The target is Stage III sporulation protein D from Oscillospiraceae, or possibly one domain of it.

Target sequence: MKERAVRLGEYIAEHGATVRSTARVFGISKSTVHKDISARLPAVQPALYEEVKAIIEKNKQERHIRGGMATKRKYAAQRQREQGR

The site is mostly helical, spanning parts of Y11–V25 and A47–R73, with a short loop at G16–T18. The binder is an antibody Fv.

Starting design: VH: DVQLQESGPSLVKPSQTLSLTCSVTGDSIGYVAWSWIRKFPGNRLEYMGYVDYDGNTNYNPSLKSRISITRDTSKNQYYLDLNSVTTEDTATYYCANKLLRYWGQGTLVTVSA VL: DIVLTQSPATLSVTPGNSVSLSCRASQSVDIFLHWYQQKSHESPRLLIKFISFRASGIPSRFSGSGSGTDFTLSINSVETEDFGMYFCQQSLIPPYTFGGGTKLEIK

In silico complex, binder last:
């Protein structure tokens, strides 16, 4: 059985999942996913961590752009999204 | 294990709405984001847009007045509606997840009088 | 929109030889550059994500490299199953865009 942090990282890498949706899928808390990804994954599989970090940061940037604020449509030329602050 | 399958008409008349369904098995669509892509004659690929896990959408600006991507999590399906089609919308349409790791088989839609 | 320019348009190769396919972006796409294979009558297949990470199940003869605007897909010892179209794709700046493709064909 692969370590949980690696299983979480692989799920994110294959699906483009968020910390929140990964937590739902694995039946664990968002803080547990975040801790596994931010602290444990870099120690055990640094290359997978870099891939997962890129996906998580991009999801945040695009979620911020996608959020329900009317003024976000004013940023049509640039799509960077962030949420989960 | 994740499988996607497009369904819908293969022929649509100009000015009508092109409507396609993507049926997903092996994963729940409610947890991740899902995309539509099309391939024109001549091998040009266009990313059309996606719907995320919260139901929010992101559309290619060239299509944003005509495109709608929606989903039904109870049926594990998501949908493409493209309004006011012309012959230039003739393409093979693919559903895929947002990272484009999993793709449907594609469905050719011809727009012709 | 970010334009991705792939070269050459067609590349003829004898199986067993190695090839490199180029993708050049009109502006930096950072690490958000991905490669796909599409064989006749099949859907696109993800090969490489984020410049250099092979997707699950992709043979080690495929590798990616580059940075910023200049990217390369390398195929070591081409096999007959590798012939088909290859596309690069950027996911940094919406709308996401694909390159025009390189056709890899038997010499």
């Amino acid at each position: 059985m692969k370590e949980r942090a690696v299983r979480l990282g692989e799920y994110i890498a294959e699906h483009g999942a968020t910390v929140r949706s990964t937590a739902r899928v694995f039946g664990i808390s968002k803080s547990t996913v975040h801790k596994d990804i931010s602290a444990r994954l870099p120690a055990v599989q640094p290359a997978l961590y870099e891939e997962v970090k890129a996906i998580i940061e991009k999801n945040k940037q695009e979620r911020h752009i996608r959020g329900g604020m009317a003024t976000k449509r004013k940023y049509a030329a640039q799509r960077q999204r962030e949420q989960g602050r | 294990d994740v499988q996607l399958q497009e369904s819908g008409p293969s022929l649509v008349k100009p000015s009508q709405t092109l409507s396609l369904t993507c049926s997903v098995t092996g994963d729940s669509i409610g947890y991740v984001a899902w995309s539509w892509i099309r391939k024109f004659p001549g091998n040009r690929l266009e990313y059309m847009g996606y719907v995320d896990y919260d139901g929010n959408t992101n559309y290619n600006p060239s299509l944003k007045s005509r495109i709608s991507i929606t989903r039904d999590t109870s049926k594990n399906q998501y949908y493409l509606d493209l309004n006011s089609v012309t012959t230039e919308d003739t393409a093979t349409y693919y559903c895929a997840n947002k990272l484009l790791r999993y793709w449907g088989q594609g469905t050719l839609v011809t727009v012709s009088a | 929109d970010i334009v991705l320019t792939q070269s050459p348009a067609t590349l003829s190769v004898t199986p067993g030889n190695s090839v490199s396919l180029s993708c050049r972006a009109s502006q930096s796409v950072d690490i958000f550059l991905h490669w796909y294979q599409q064989k006749s009558h099949e859907s696109p297949r993800l090969l490489i994500k984020f410049i250099s990470f092979r997707a699950s199940g992709i043979p080690s003869r495929f590798s990616g490299s580059g940075s910023g605007t200049d990217f390369t897909l390398s195929i070591n010892s081409v096999e007959t199953e590798d012939f088909g179209m290859y596309f690069c794709q950027q996911s940094l700046i919406p709308p996401y865009t694909f390159g025009g493709g390189t056709k890899l064909e038997i010499k």

Numbering is sequential along each chain, and residues without a heavy-chain or light-chain label are the target's. Each step is compared with the parent, the best design so far. All structures and outcomes here are computed predictions, not measurements.

## Step 1

Problem: Is heavy-chain D27L with heavy-chain R101Y a gain or a loss for binding, in your view?

Solution: A large predicted loss. In the parent, heavy-chain D27 hydrogen-bonds to target H15, and heavy-chain R101 forms a salt bridge with E14. Both replacements remove a charge, and the variant cannot be placed reliably on the target. Either could be responsible.

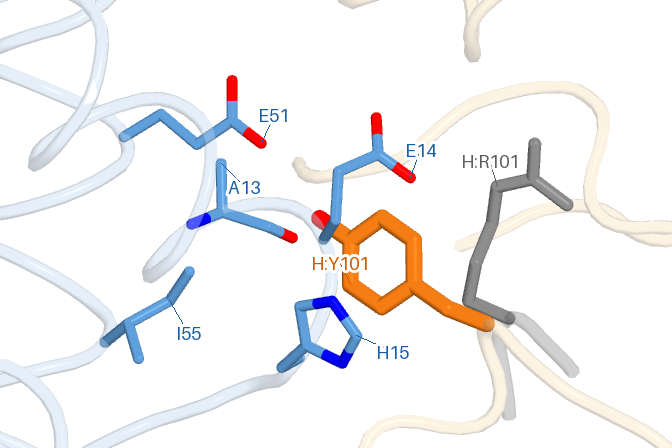
Heavy-chain R101Y, laid onto the parent's pose near target E14 and H15, with the old side chain gray, the new orange and the target's residues blue. Dashes in these pictures mark polar contacts in a single prediction; a bond that most other predictions lack is treated as absent in the text.

## Step 2

Problem: Give me a call on heavy-chain N56D with light-chain F53R: keep, cut, or indifferent?

Solution: Keep; predicted binding improves, and this becomes the parent. Light-chain F53, in CDR-L2, rests against target A47 and E51. Arginine retains the A47 contact and adds a salt bridge to E51, a plausible source of the gain. Heavy-chain 56 only grazes R66 either way, though its new charge may contribute.

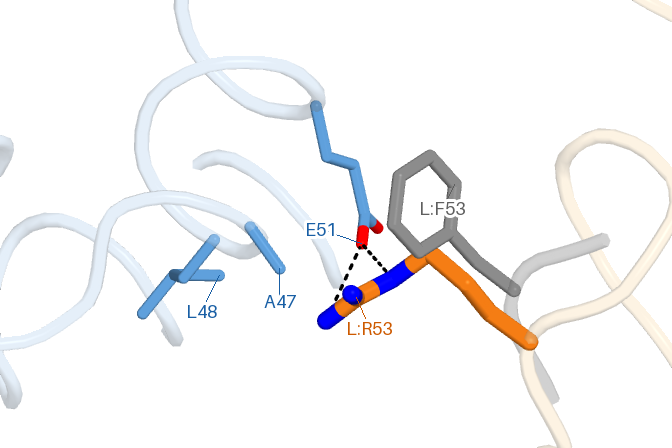
Light-chain F53R beside target A47, L48 and E51.

## Step 3

Problem: Would you rate heavy-chain Y50F with light-chain R53K positive, negative, or null for affinity?

Solution: Negative, by prediction. The light-chain lysine preserves the E51 salt bridge and hydrogen-bonds to the A47 backbone. Heavy-chain Y50, however, loses its hydroxyl and its hydrogen bonds to target E62 and R66, making that substitution the likelier cause.

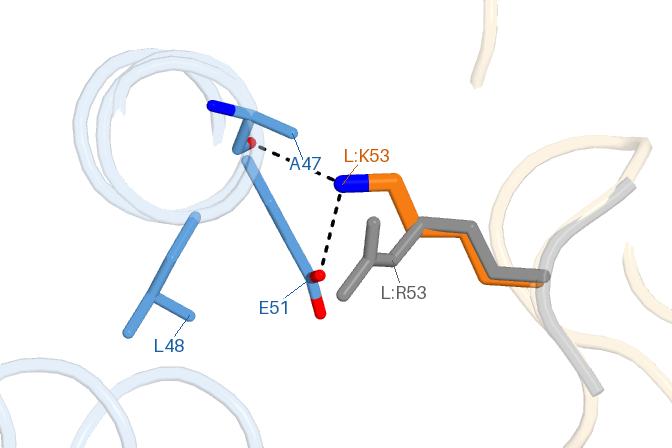
Light-chain R53K near target A47 and E51, with the parent laid onto the new pose.

## Step 4

Problem: Do heavy-chain N58R and light-chain Y96W add up to a gain or a loss?

Solution: A predicted loss. The arginine puts positive charge beside target R66, and heavy-chain Y50 and D52 each lose a contact with that residue. Light-chain Y96, in CDR-L3, hydrogen-bonds to E62, which tryptophan scarcely reaches. Repulsion and the missing bond may both count.

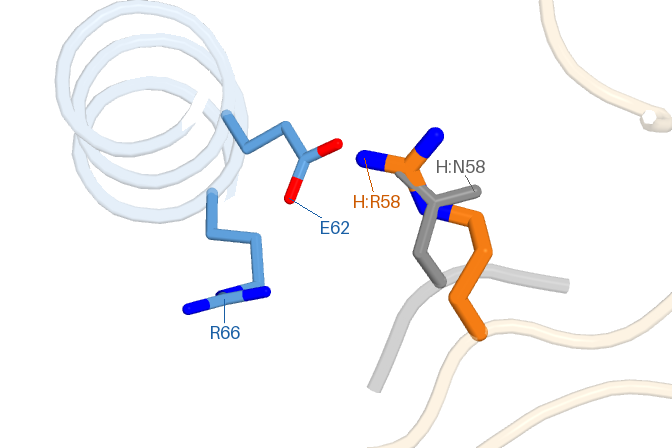
Heavy-chain N58R near target E62 and R66.

## Step 5

Problem: Keep, cut, or indifferent: heavy-chain D52Y with light-chain F50K?

Solution: Cut; predicted binding is far worse, and no dependable pose emerges. Heavy-chain D52, in CDR-H2, pairs with target R63 and R66 through a charge that tyrosine lacks. Light-chain F50 lies against E51 and I55. Lysine might suit the glutamate, but it gives up the ring's broad nonpolar face.

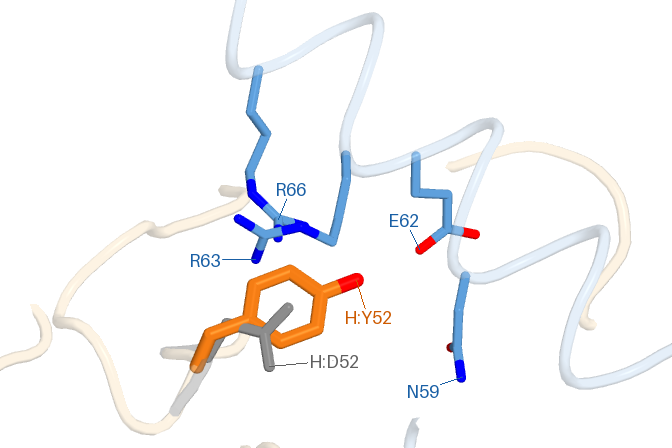
Heavy-chain D52Y, laid onto the parent's pose near target R63 and R66.

## Step 6

Problem: How do you rate light-chain K49Y with light-chain Y96L for affinity?

Solution: Strongly negative, as modelled. Light-chain K49, a framework residue, forms a salt bridge with target E51, while light-chain Y96 hydrogen-bonds to E62. The variant's position on the target is uncertain, perhaps because two glutamates lose polar partners at once.

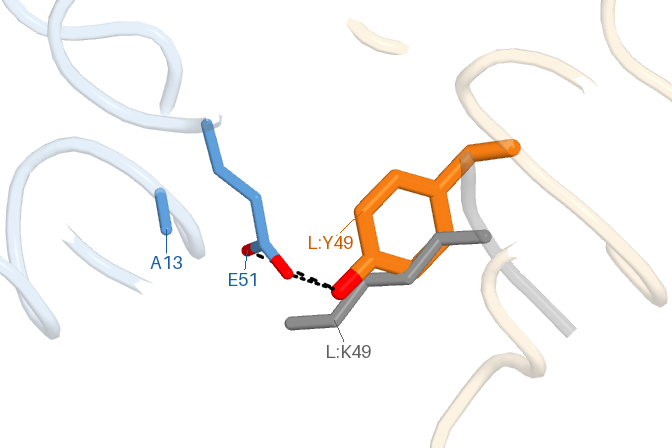
Light-chain K49Y beside target A13 and E51.

## Step 7

Problem: Would you call light-chain K49N with light-chain P94N a gain or a loss?

Solution: A computed loss. The short, neutral asparagine at light-chain 49 gives up the E51 salt bridge and only brushes target A13 and E14. Light-chain 94 loses its packing against E62. The pose also shifts, costing heavy-chain N97 and Y102 their hydrogen bonds to E14, so the effect may extend beyond the substituted positions.

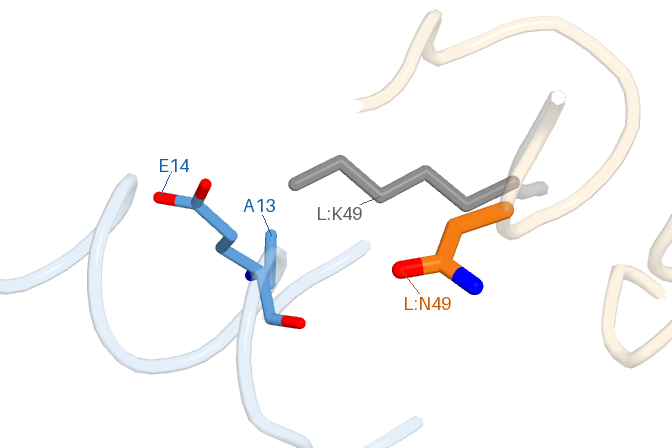
Light-chain K49N near target A13 and E14, with the parent laid onto the new pose.

## Step 8

Problem: What is your call on heavy-chain N97H with heavy-chain R101Q?

Solution: Cut; predicted binding falls sharply. Both sit in CDR-H3. Histidine keeps the asparagine's hydrogen bond to the target E14 backbone and adds packing on H15, while glutamine touches E14 as arginine does. These contacts do not explain the drop, though losing positive charge near E14 may matter.

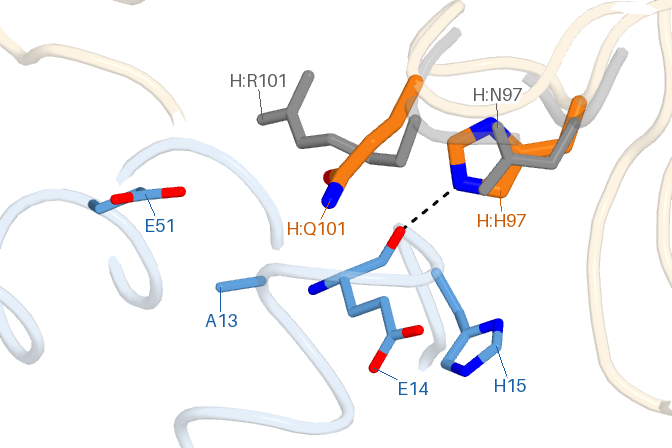
Heavy-chain N97H and R101Q around target E14 and H15.

## Step 9

Problem: Positive, negative, or null: heavy-chain R101E with light-chain F50V?

Solution: Strongly negative, the prediction says. Glutamate sets a negative charge beside target E14, and the smaller valine keeps the E51 contact but loses I55. All three replacements of heavy-chain R101 accompany large losses, suggesting that its charge is useful, although none is tested alone.

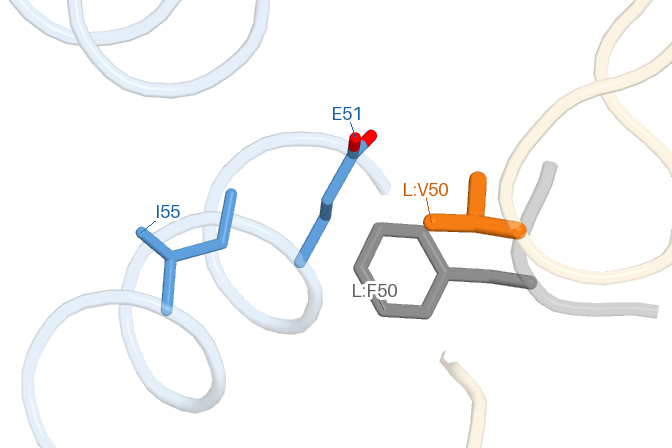
Light-chain F50V beside target E51 and I55.

## Step 10

Problem: Is heavy-chain T57V with heavy-chain Y102P a gain or a loss?

Solution: A predicted loss. Heavy-chain 57 hardly meets target R66 with either side chain. Heavy-chain Y102, in CDR-H3, hydrogen-bonds to E14 and packs against E14 and H15. Proline has neither the reach nor the hydroxyl and makes no lasting contact, so it is the stronger suspect.

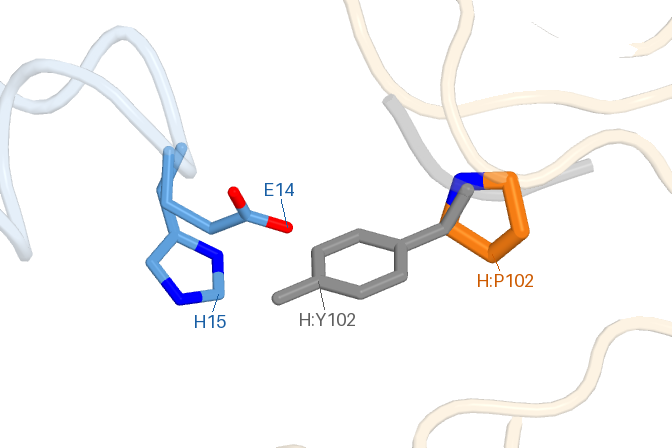
Heavy-chain Y102P near target E14 and H15.

## Step 11

Problem: Would you keep heavy-chain Y53Q with heavy-chain D54E, cut it, or shrug?

Solution: Shrug; predicted binding is about level, and the parent stays. In CDR-H2, glutamine trades the tyrosine's packing on target R63 for a hydrogen bond to T18. Glutamate loses the aspartate's R63 salt bridge and only skims R20 and R24. The changes may offset each other.

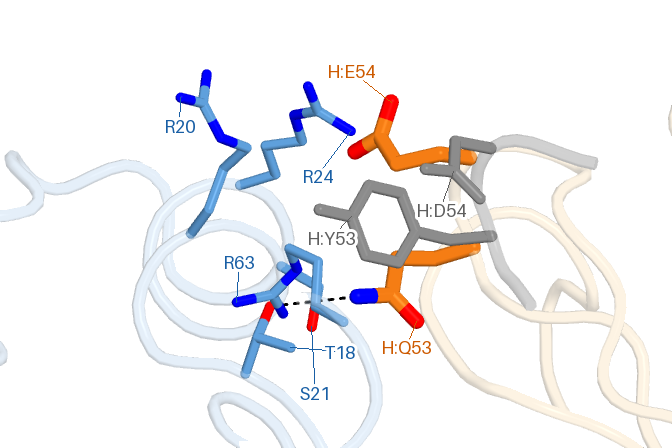
Heavy-chain Y53Q and D54E among target T18, R20, R24 and R63.

## Step 12

Problem: Rate heavy-chain Y31F with light-chain P94L for affinity: positive, negative, or null?

Solution: Positive, as computed, and both substitutions enter the parent. Heavy-chain 31, in CDR-H1, still packs on target R24 and V25. Its hydrogen bond to S21 uses the backbone, so it survives removal of the hydroxyl. Light-chain L94 packs on E62 as proline does. Elsewhere, heavy-chain R101 regains its E14 salt bridge, but the substituted residues' own contacts leave the gain unexplained.

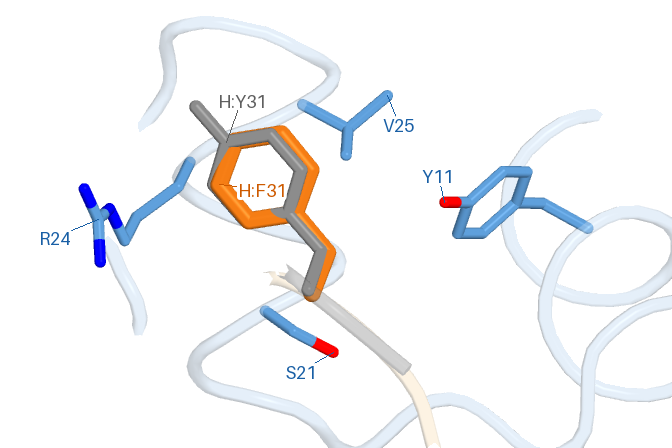
Heavy-chain Y31F beside target S21, R24 and V25.

## Step 13

Problem: Do you expect a gain or a loss from heavy-chain L99N with light-chain R53S?

Solution: The modelled result is a loss. Heavy-chain L99, in CDR-H3, nestles against target A13, H15, G16 and I55. Asparagine hydrogen-bonds to the A13 backbone but packs only on H15. The light-chain serine reduces the E51 salt bridge to a hydrogen bond. These new bonds apparently cannot repay the lost packing and charge.

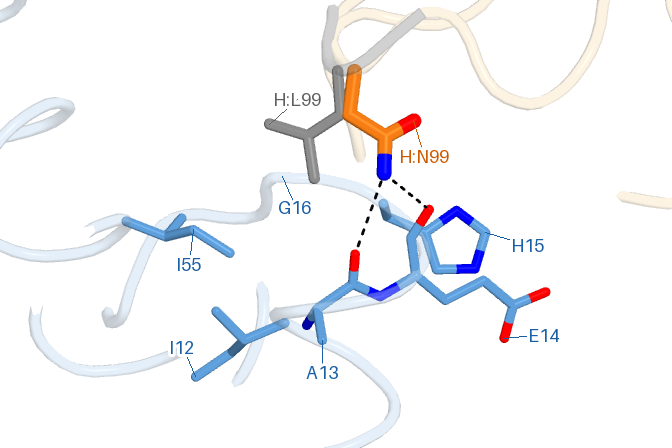
Heavy-chain L99N among target A13, H15, G16 and I55.

## Step 14

Problem: Your call on heavy-chain Y53E with light-chain F32Y: keep, cut, or indifferent?

Solution: Keep; predicted binding improves, giving a new parent. Heavy-chain Y53 makes only glancing contact here, whereas glutamate hydrogen-bonds to target T18 and forms salt bridges with R20 and R63. Glutamine also reaches T18 in step 11, so charge may be the useful addition. In CDR-L1, light-chain Y32 retains the packing on A54 and K58 and adds a hydrogen bond to the A54 backbone. Either or both could deliver the gain.

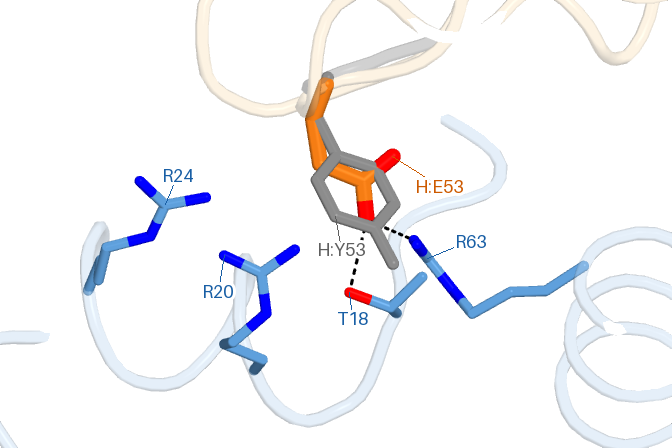
Heavy-chain Y53E among target T18, R20 and R63.

## Step 15

Problem: Where does light-chain Y32M with light-chain Y96I fall: positive, negative, or null?

Solution: Negative for predicted affinity. Methionine still packs on target A54 and K58 but drops the backbone hydrogen bond, and isoleucine has no stable contact in place of the tyrosine's bond to E62. Hydrophobic bulk seems a poor substitute for these hydroxyl-bearing rings.

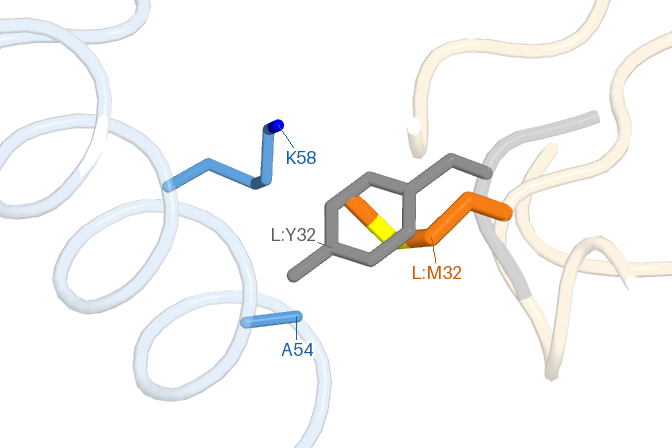
Light-chain Y32M beside target A54 and K58.

## Step 16

Problem: Is heavy-chain T57K with light-chain R53W a gain or a loss, in your view?

Solution: A predicted loss. Tryptophan keeps the A47 contact but forfeits the salt bridge to target E51, consistent with step 2. Heavy-chain 57 goes from brushing R66 and R73 to no persistent contact, and heavy-chain Y50 and D52 stop packing on R66. Extra positive charge near those arginines may contribute.

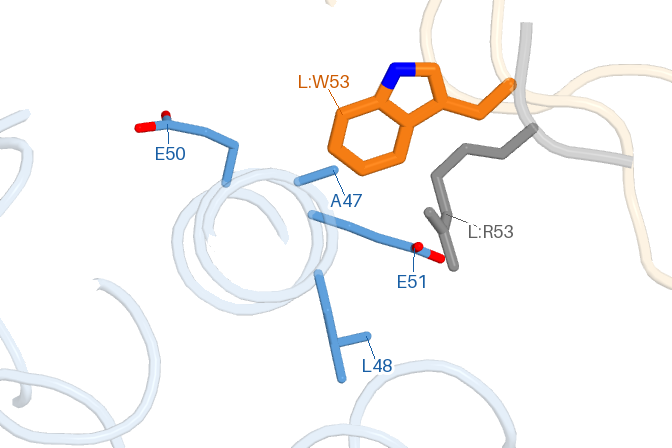
Light-chain R53W near target A47 and E51.

## The resulting design

The best design comes from step 14. It carries heavy-chain Y31F, Y53E and N56D, and light-chain F32Y, F53R and P94L. Its modelled interface is confident, and it is predicted to bind far better than the start.

Final design: VH: DVQLQESGPSLVKPSQTLSLTCSVTGDSIGFVAWSWIRKFPGNRLEYMGYVDEDGDTNYNPSLKSRISITRDTSKNQYYLDLNSVTTEDTATYYCANKLLRYWGQGTLVTVSA VL: DIVLTQSPATLSVTPGNSVSLSCRASQSVDIYLHWYQQKSHESPRLLIKFISRRASGIPSRFSGSGSGTDFTLSINSVETEDFGMYFCQQSLILPYTFGGGTKLEIK

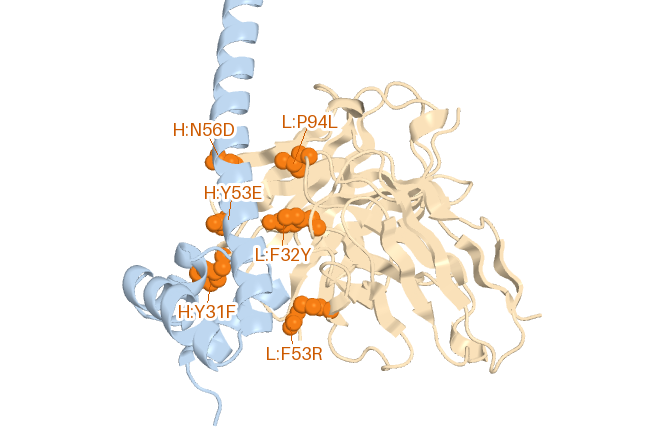
The whole final complex, with the target pale blue, the binder pale orange and side chains that differ from the start as orange spheres.

## What this target wants

Because substitutions come in pairs, each preference is an inference. The predictions favor acidic side chains at heavy-chain 52, 53 and 54, facing target R20, R63 and R66, and basic ones at light-chain 49 and 53, facing E51. They also favor retaining heavy-chain R101 near E14, although its salt bridge comes and goes. Heavy-chain K98 pairs with E62 and heavy-chain D27 bonds to H15, but the first is never varied and the second only once.

Tyrosine is favored where it can hydrogen-bond: heavy-chain 50 and light-chain 96 at E62, heavy-chain 102 at E14, and light-chain 32 at the A54 backbone. Nonpolar side chains suit heavy-chain 31 against R24 and V25, light-chain 94 against E62, and heavy-chain 99 and light-chain 50 against I55.

The predictions argue against adding positive charge near R66 or negative charge near E14, removing the basic partners of E51, stripping those bonding hydroxyls, and reducing the nonpolar cover on I55.